# Side-chain swaps in a nanobody against a probable CcdB protein

A tryptophan on a strand of the target, a probable CcdB protein from Betaproteobacteria, marks a site where hydrophobic side chains lie among charged ones. Every structure and binding effect described here comes from computation rather than experiment.

Target sequence: MCTLSIPRPGEVVKAWMPETEEVCSPGRKFRPVFVVATDDRNGRTEVLCVYGTSQHIDRIGRGEFVVSCSDLPLEKPTKFSFRKMFWLPLDKTYFTDYEQQVSFGNLPVKYRRMLAFAAKEAGLG

Starting nanobody sequence: QVQLQESGGGLVQAGGSLRLSCAASGSDSPPDSMGWYRQAPGKQREFVAISYYALRKYAGSVKGRFTISRDNAKNTVYLQMNSLEPEDTAVYYCNVWYGVAQYWGQGTQVTVSA

Modelled complex:
């Protein structure tokens, strides 16, 4: 079994994240996700991921924040929503494209206040 | 140097309640994340609850029974554990993140008797 690198909290990586938590299979797009936590449950690692999209970045709703391409090597500015946050299994079907993991690195410390605000907004609703 | 002080564990009867506390010291700012993991005898450590800033998430097995909360002025996280079951018996560990730096507490024993 090939061992995958475990993402760290605050890291942005790519995953086949589904649109909703009710979907029990990988999503159709290998997209940026923001990592909040990891969990080793019964010998299986899961990653708590926040959904990212390059769509509608000019409309920032409750519990959302945008990461600039100047701060991480993203292809496009990406909006993340703490209201779309699911555990995903750390395996090849969710976290690799052609057996390769993608990491954009950790968000710079300047994002801490934005993260705290967005997380608080999501918790209120 | 960051240090974590856990307290509040003990022995309770099934159906009872306990409140765990974990105070973080040695940093000028609040942690990004504070949470709880547990390890039962003969099992791997498993996630219980996390408070990522004000956003809370729970393991399915404790949802509705356990409540996590934080006091950022004291850099302290709490775990209110209600309706305890024998399968909740474990050593409970505080887990804290400051950026990419992770810290673990020494653990506090929770024992739930039938």
């Amino acid at each position: 079994m090939c061992t995958l690198s475990i993402p760290r909290p605050g890291e942005v990586v790519k995953a086949w994240m589904p649109e909703t938590e009710e979907v029990c299979s990988p999503g159709r797009k290998f997209r940026p996700v923001f990592v909040v936590a990891t969990d080793d449950r019964n010998g299986r690692t899961e990653v708590l991921c926040v959904y990212g999209t390059s769509q509608h970045i000019d409309r920032i709703g409750r519990g959302e924040f945008v990461v600039s391409c100047s701060d991480l090597p993203l292809e496009k500015p990406t909006k993340f929503s703490f209201r779309k946050m699911f555990w995903l299994p750390l395996d090849k079907t969710y976290f690799t494209d052609y057996e390769q993991q993608v990491s954009f690195g950790n968000l710079p410390v300047k994002y801490r206040r934005m993260l705290a605000f967005a997380a608080k907004e999501a918790g209120l609703g | 140097q960051v240090q974590l002080q856990e307290s509040g564990g003990g022995l309770v009867q099934a159906g009872g309640s306990l409140r765990l506390s974990c105070a973080a010291s040695g940093s000028d700012s609040p942690p990004d994340s504070m949470g709880w993991y547990r390890q039962a005898p003969g099992k791997q450590r498993e996630f219980v609850a996390i408070s990522y800033y004000a956003l809370r998430k729970y393991a399915g097995s404790v949802k509705g029974r356990f409540t996590i909360s934080r006091d950022n002025a004291k850099n302290t996280v709490y775990l209110q554990m209600n309706s305890l079951e024998p399968e909740d018996t474990a050593v409970y560990y505080c887990n804290v993140w400051y950026g990419v730096a992770q810290y673990w507490g020494q653990g506090t024993q929770v024992t739930v008797s039938a």

Numbering is sequential along each chain. The nanobody's framework Phe47 rests against that tryptophan, target Trp87. Its CDR2 loop covers a hydrophobic patch including target Val36, Phe82 and Met85, while CDR1 reaches Arg112 and CDR3 meets Arg8 and Pro9. Each candidate is made from the current lead, the best design so far, and compared with it.

## p.Tyr58His

Does p.Tyr58His bind at least as well as the starting design?

Prediction: Yes, it far surpasses it and becomes the current lead. Neither side chain at this CDR2 position steadily touches the target, so the effect is probably indirect. The pose shifts: binder Ser33 and Tyr52 gain contact with target Pro9, and Tyr52 also reaches Gly10 while leaving Val36. Binder Pro30 and Asp32 lose their hydrogen bond and salt bridge to target Arg112.

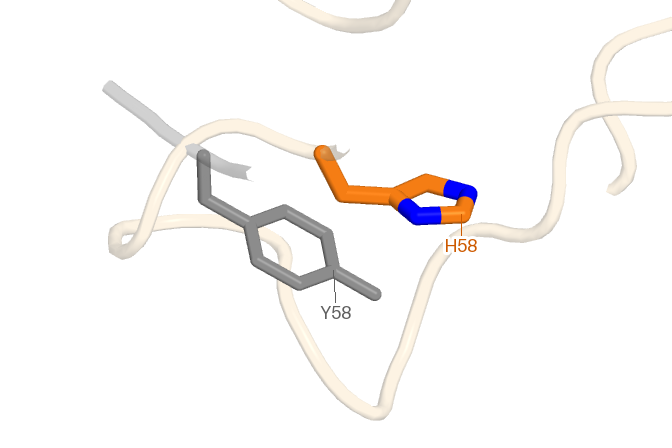
The p.Tyr58His swap has no target residue near enough to draw; close-ups show old side chains in gray, new ones in orange and target residues in blue. Here and below, any dashes link polar atoms that lie close in one sampled model; the discussion ignores those that don't recur across predictions.

## p.Tyr52Arg + p.Tyr53Glu

Would p.Tyr52Arg + p.Tyr53Glu loosen the nanobody's grip?

Prediction: Yes, greatly, and no reliable pose emerges. In the current lead, CDR2's Tyr52 nestles against target Pro9, Gly10, Phe34 and Leu115, while Tyr53 leans on and hydrogen-bonds to Arg112. A charge probably suits Tyr52's nonpolar surroundings poorly, though the swaps cannot be judged separately.

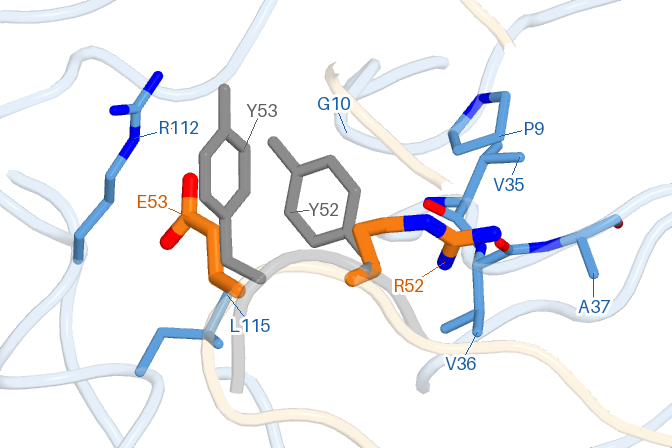
The p.Tyr52Arg + p.Tyr53Glu candidate is overlaid on the lead's pose, near target Pro9, Val36, Arg112 and Leu115.

## p.Tyr53Gly + p.Gly99Ile

Does p.Tyr53Gly + p.Gly99Ile make the binder less sticky?

Prediction: Yes, much less. Glycine gives up Tyr53's hold on target Arg112, and neighboring Tyr52 and Leu55 lose target Leu115 and Leu124. In CDR3, Ile99 forms a backbone hydrogen bond to target Arg8, which Gly99 only grazed. Weakened CDR2 packing may outweigh that gain, but neither swap is isolated.

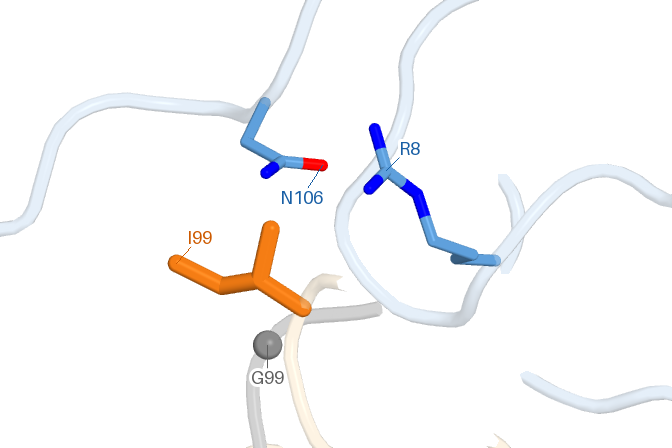
The p.Gly99Ile swap is shown with target Arg8 and Asn106.

## p.Tyr52His + p.Lys57Arg

Does p.Tyr52His + p.Lys57Arg make a better binder?

Prediction: No, a far worse one, with no dependable placement on the target. Histidine offers a smaller, more polar ring to the surface around target Pro9 and Phe34. Arginine puts a broader charged tip where CDR2's Lys57 lay against target Leu48 and Met85. Either could spoil the fit.

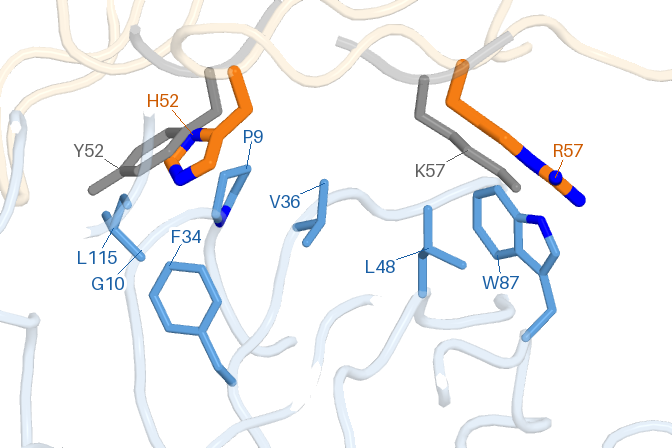
The p.Tyr52His + p.Lys57Arg swaps appear with target Pro9, Phe34, Leu48 and Trp87.

## p.Tyr53Asp + p.Val100Ile

Does p.Tyr53Asp + p.Val100Ile bind better or worse than the current lead?

Prediction: Neither; it is about the same, and the lead stays. Asp53 still contacts target Arg112, with a salt bridge replacing the tyrosine's hydrogen bond. CDR3's Ile100 rests on target Arg8 as valine did. Elsewhere, binder Phe47 gains target Ala37, while Arg56 loses its bond to Gly125. Arg112 seems to accept an acidic partner, at least in this combination.

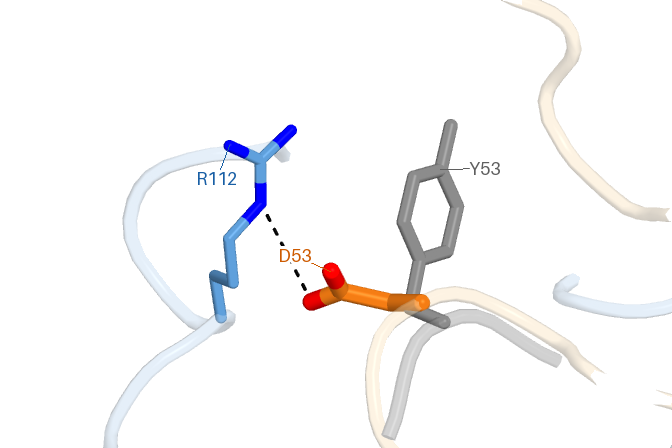
The p.Tyr53Asp swap is shown beside target Arg112.

## p.Tyr52Lys + p.Tyr53Asn

Can p.Tyr52Lys + p.Tyr53Asn match the current lead?

Prediction: No, it falls far short, and its pose is uncertain. Lysine replaces the ring against target Pro9 and Phe34 with a flexible, charged chain. Asparagine has neither tyrosine's reach nor aspartate's charge for target Arg112. Losing Tyr52 is a plausible cause, though it again goes with a second swap.

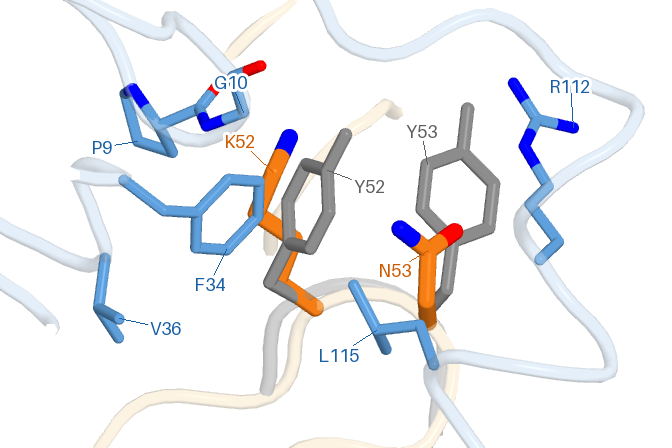
The p.Tyr52Lys + p.Tyr53Asn candidate is superimposed on the lead's pose, near target Pro9, Phe34, Arg112 and Leu115.

## p.Ile50Leu

Would the nanobody lose grip with p.Ile50Leu?

Prediction: Yes, by a wide margin. CDR2's Ile50 touches target Val36 and Ala37, whereas leucine keeps only Ala37. The pose shifts, restoring CDR1's bonds to target Arg112 but pulling binder Ser33 and Tyr52 off Pro9. Leucine is the same size but branches farther from the backbone, so shape probably matters here.

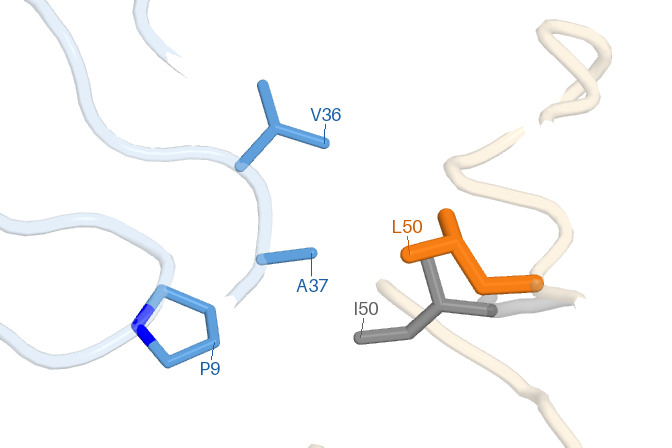
The p.Ile50Leu swap appears with target Pro9, Val36 and Ala37.

## p.Arg56Glu

Is the binder less sticky with p.Arg56Glu?

Prediction: Yes, far less. CDR2's Arg56 pairs its backbone with that of target Leu124 and also hydrogen-bonds to the backbone of Gly125. Glutamate makes no lasting contact, plausibly because it cannot donate side-chain hydrogen bonds as arginine does. Binder Asp32 regains its salt bridge to target Arg112, but Ser33 and Tyr52 again leave Pro9.

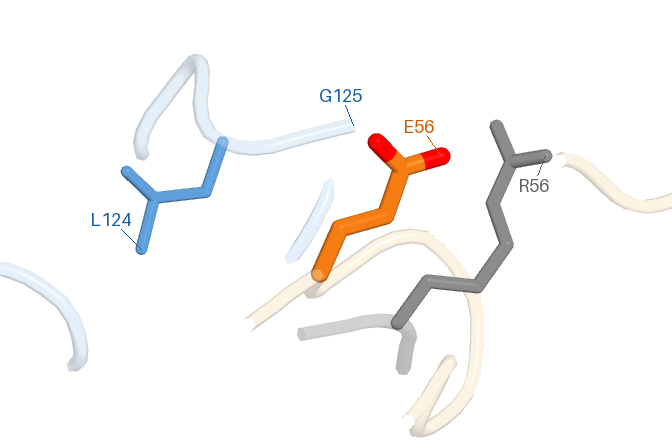
The p.Arg56Glu swap is shown with target Leu124 and Gly125.

## p.Arg56Ile

Does p.Arg56Ile improve the binder?

Prediction: No, it makes it much worse. Isoleucine merely brushes target Leu124, both hydrogen bonds disappear, and binder Leu55 also loses Leu124. Since an uncharged replacement suffers too, charge reversal cannot be the whole story at this position. Arginine appears to tether the end of the target chain.

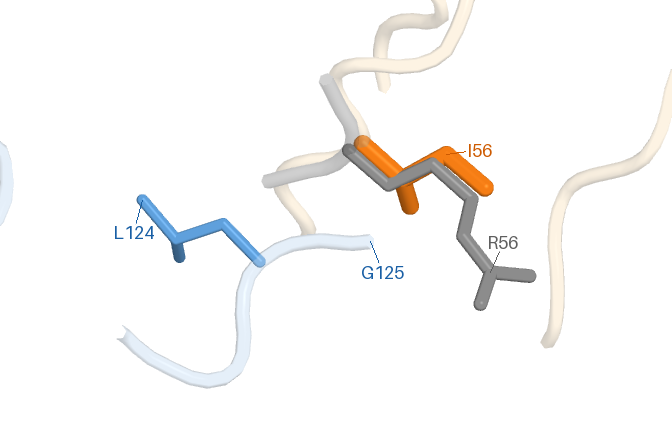
The p.Arg56Ile swap is drawn beside target Leu124 and Gly125.

## p.Gly99Ala

Is binding better or worse with p.Gly99Ala?

Prediction: Worse; binding drops. Both glycine and alanine at this CDR3 position make only glancing contact with target Arg8, so the contacts do not explain the loss.

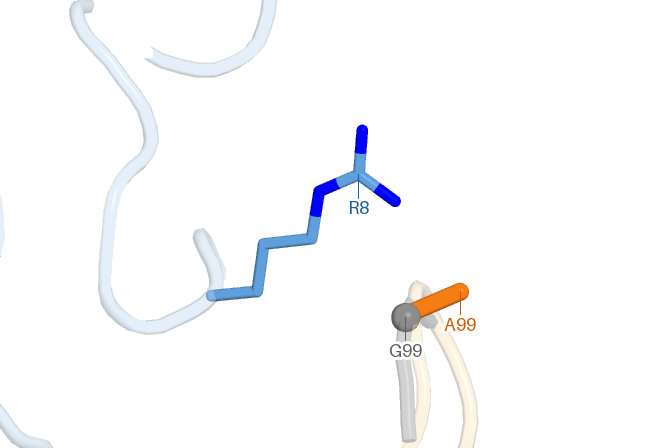
The p.Gly99Ala swap appears near target Arg8.

## p.Tyr52Asp + p.Tyr53Asp

Does p.Tyr52Asp + p.Tyr53Asp hold its own against the current lead?

Prediction: No, it trails far behind and finds no convincing pose. Asp53 was tolerated alongside Ile100, which points toward position 52 as the likelier problem. A short carboxylate would cover little of target Pro9, Phe34 and Leu115, and burying its charge would be costly.

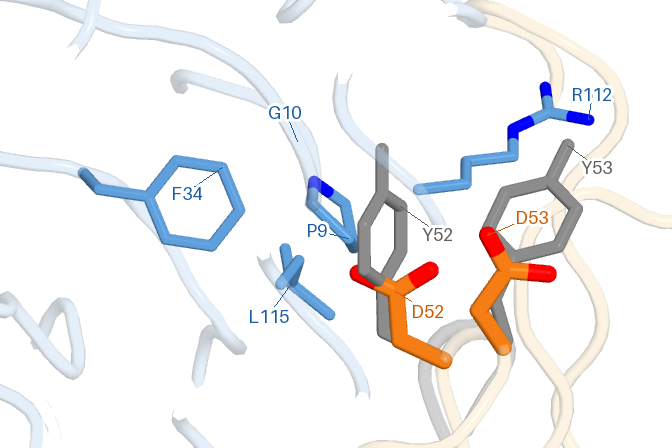
The p.Tyr52Asp + p.Tyr53Asp candidate is laid over the lead's pose, near target Pro9, Phe34, Arg112 and Leu115.

## p.Ile50Pro + p.Arg56Trp

Would p.Ile50Pro + p.Arg56Trp weaken the hold on the target?

Prediction: Yes, severely, leaving no trustworthy pose. Proline may distort the binder's backbone opposite target Val36 and Ala37, while tryptophan removes the arginine that bonded to Leu124 and Gly125. Both positions have been sensitive on their own, so either could be responsible.

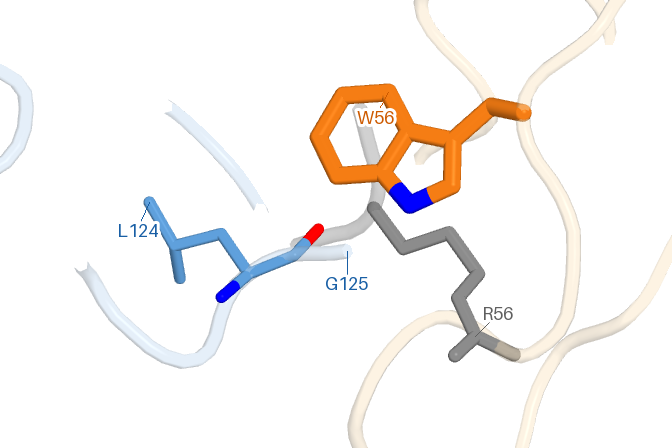
The p.Arg56Trp swap is shown near target Leu124 and Gly125, with the candidate overlaid on the lead's pose.

## p.Ile50Val + p.Tyr98Val

Does stickiness fall with p.Ile50Val + p.Tyr98Val?

Prediction: No, it rises, and this candidate becomes the current lead. Val50 keeps target Ala37 and lets go of Val36, just as leucine did, so that lost contact alone cannot explain leucine's result. Valine shares isoleucine's branching next to the backbone, which may preserve the pose. CDR3 position 98 has no steady target contact before or after. The contacts do not account for the gain, and neither swap can take sole credit.

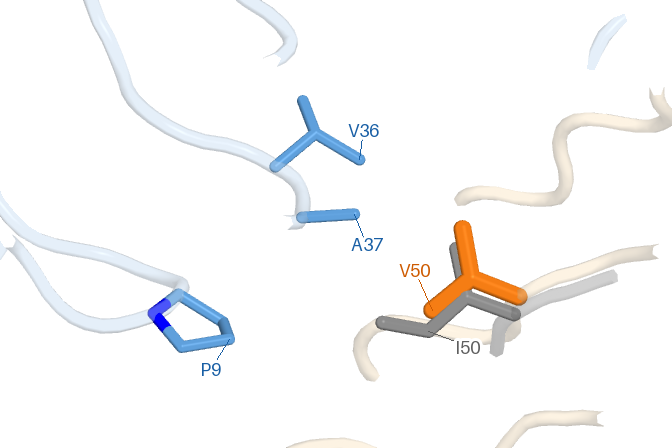
The p.Ile50Val swap appears with target Pro9, Val36 and Ala37.

## p.Lys57Tyr

Is the nanobody a better binder with p.Lys57Tyr?

Prediction: Yes, and this swap is carried into the current lead. Tyrosine keeps lysine's contacts with target Leu48 and Met85 and adds Trp87. An aromatic ring probably suits this hydrophobic cluster better than a charged chain. Binder Phe47 also gains target Ala37, while Val50 loses it and Tyr37 stops packing against Asp39.

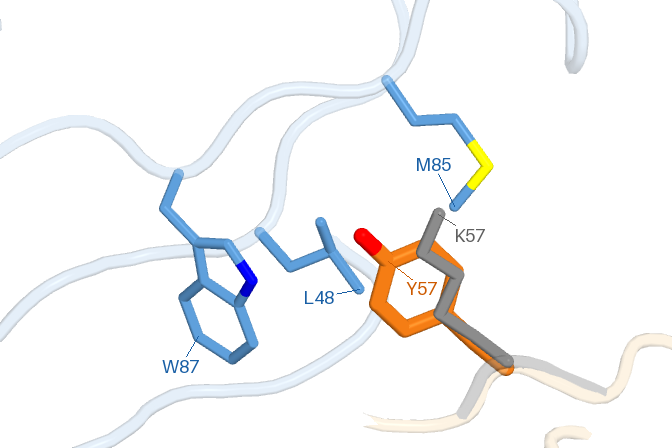
The p.Lys57Tyr swap is shown with target Leu48, Met85 and Trp87.

## p.Leu55Trp

Does p.Leu55Trp raise or lower binding?

Prediction: It lowers it sharply, and the pose becomes unreliable. CDR2's Leu55 sits among target Val36, Phe82, Ala119 and Leu124. Tryptophan is hydrophobic too, but its double ring is probably too bulky for this pocket.

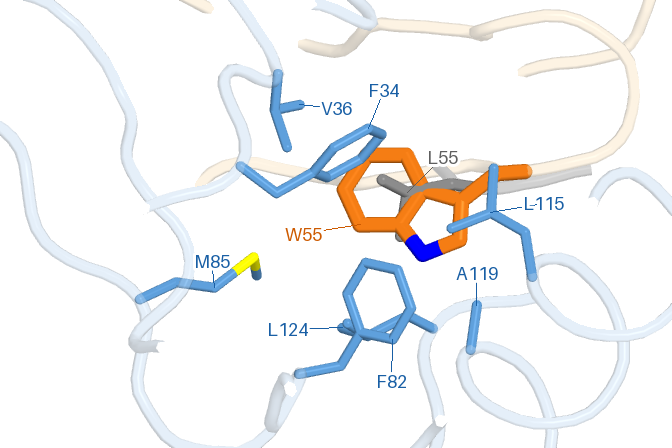
The p.Leu55Trp swap appears among target Val36, Phe82, Ala119 and Leu124.

## p.Val98Asp

Is p.Val98Asp at least as good as the current lead?

Prediction: Yes, it roughly matches it, without replacing it. Neither residue steadily touches the target, which may explain why a charge is tolerated. Binder Glu46 gains contact with target Arg41, while Val100 loses Arg8.

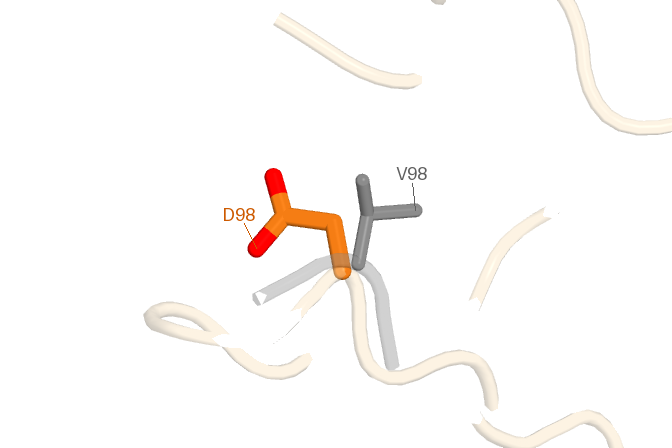
The p.Val98Asp swap is shown with no target residue close enough to draw.

## p.Leu55Lys

Would the grip slacken with p.Leu55Lys?

Prediction: Yes, greatly, and no credible pose remains. Lysine would bring a charge into the nonpolar pocket that leucine fills between target Val36, Phe82, Ala119 and Leu124. Together with the tryptophan result, this suggests the pocket selects for both size and hydrophobicity.

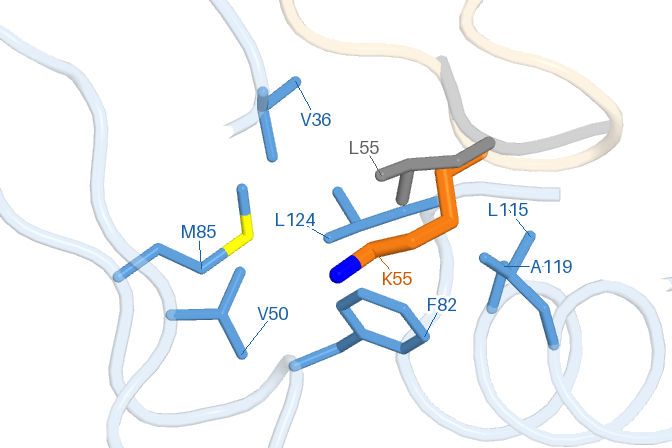
The p.Leu55Lys candidate is superimposed on the lead's pose, near target Val36, Phe82, Ala119 and Leu124.

## p.Gly99Gln

Does p.Gly99Gln leave the binder less sticky?

Prediction: No, it is about equally sticky, and the lead is unchanged. Gln99 makes a backbone hydrogen bond to target Arg8, which glycine hardly touched, while binder Phe47 loses target Ala37. These changes may offset each other. Given alanine's loss in an earlier lead, side-chain size offers no simple rule here.

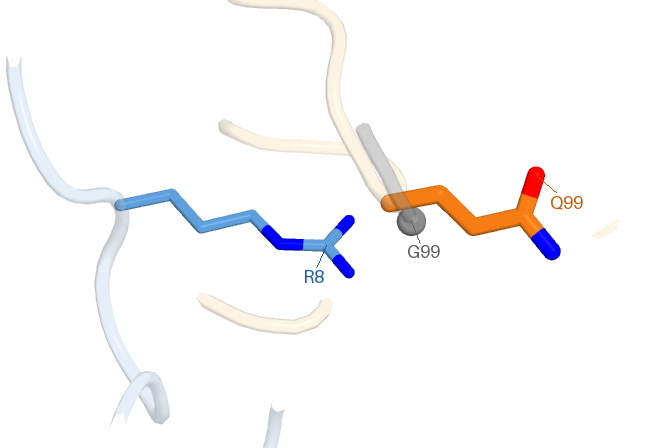
The p.Gly99Gln swap is drawn beside target Arg8.

## What this target wants from a binder

The best design overall carries p.Ile50Val + p.Lys57Tyr + p.Tyr58His + p.Tyr98Val. It is predicted to bind far better than the starting nanobody, with a confidently modelled interface.

Final nanobody sequence: QVQLQESGGGLVQAGGSLRLSCAASGSDSPPDSMGWYRQAPGKQREFVAVSYYALRYHAGSVKGRFTISRDNAKNTVYLQMNSLEPEDTAVYYCNVWVGVAQYWGQGTQVTVSA

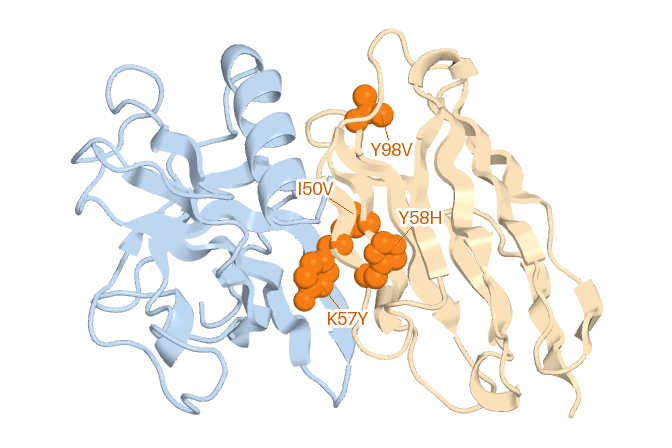
The whole final complex shows the target in pale blue and the binder in pale orange, with side chains that differ from the start as orange spheres.

The predictions favor an interface built around CDR2. They favor Leu55 in the pocket beside target Val36 and Phe82, Arg56 bonding to Leu124 and Gly125, and aromatic Tyr57 against Leu48, Met85 and Trp87. Tyr52 seems needed over target Pro9 and Phe34, although it was only replaced in paired swaps. Position 53 appears to want a partner for target Arg112, either tyrosine or possibly aspartate. Valine or isoleucine suits position 50, and His58 helps without steady target contact.

Around this core, framework Tyr37, Gln44 and Phe47 hydrogen-bond to the target's Thr38, Asn42 and Asp39, while CDR3's Trp97 and Val100 rest on Arg8. Binder position 98 is comparatively permissive.

The predictions argue against extra bulk or positive charge at binder position 55, charged replacements for Tyr52, removing Arg56, leucine at 50 and alanine at 99. They also caution against judging a design by one attractive bond: candidates that recovered Asp32's salt bridge to target Arg112 while losing packing on Pro9 are expected to bind much more weakly.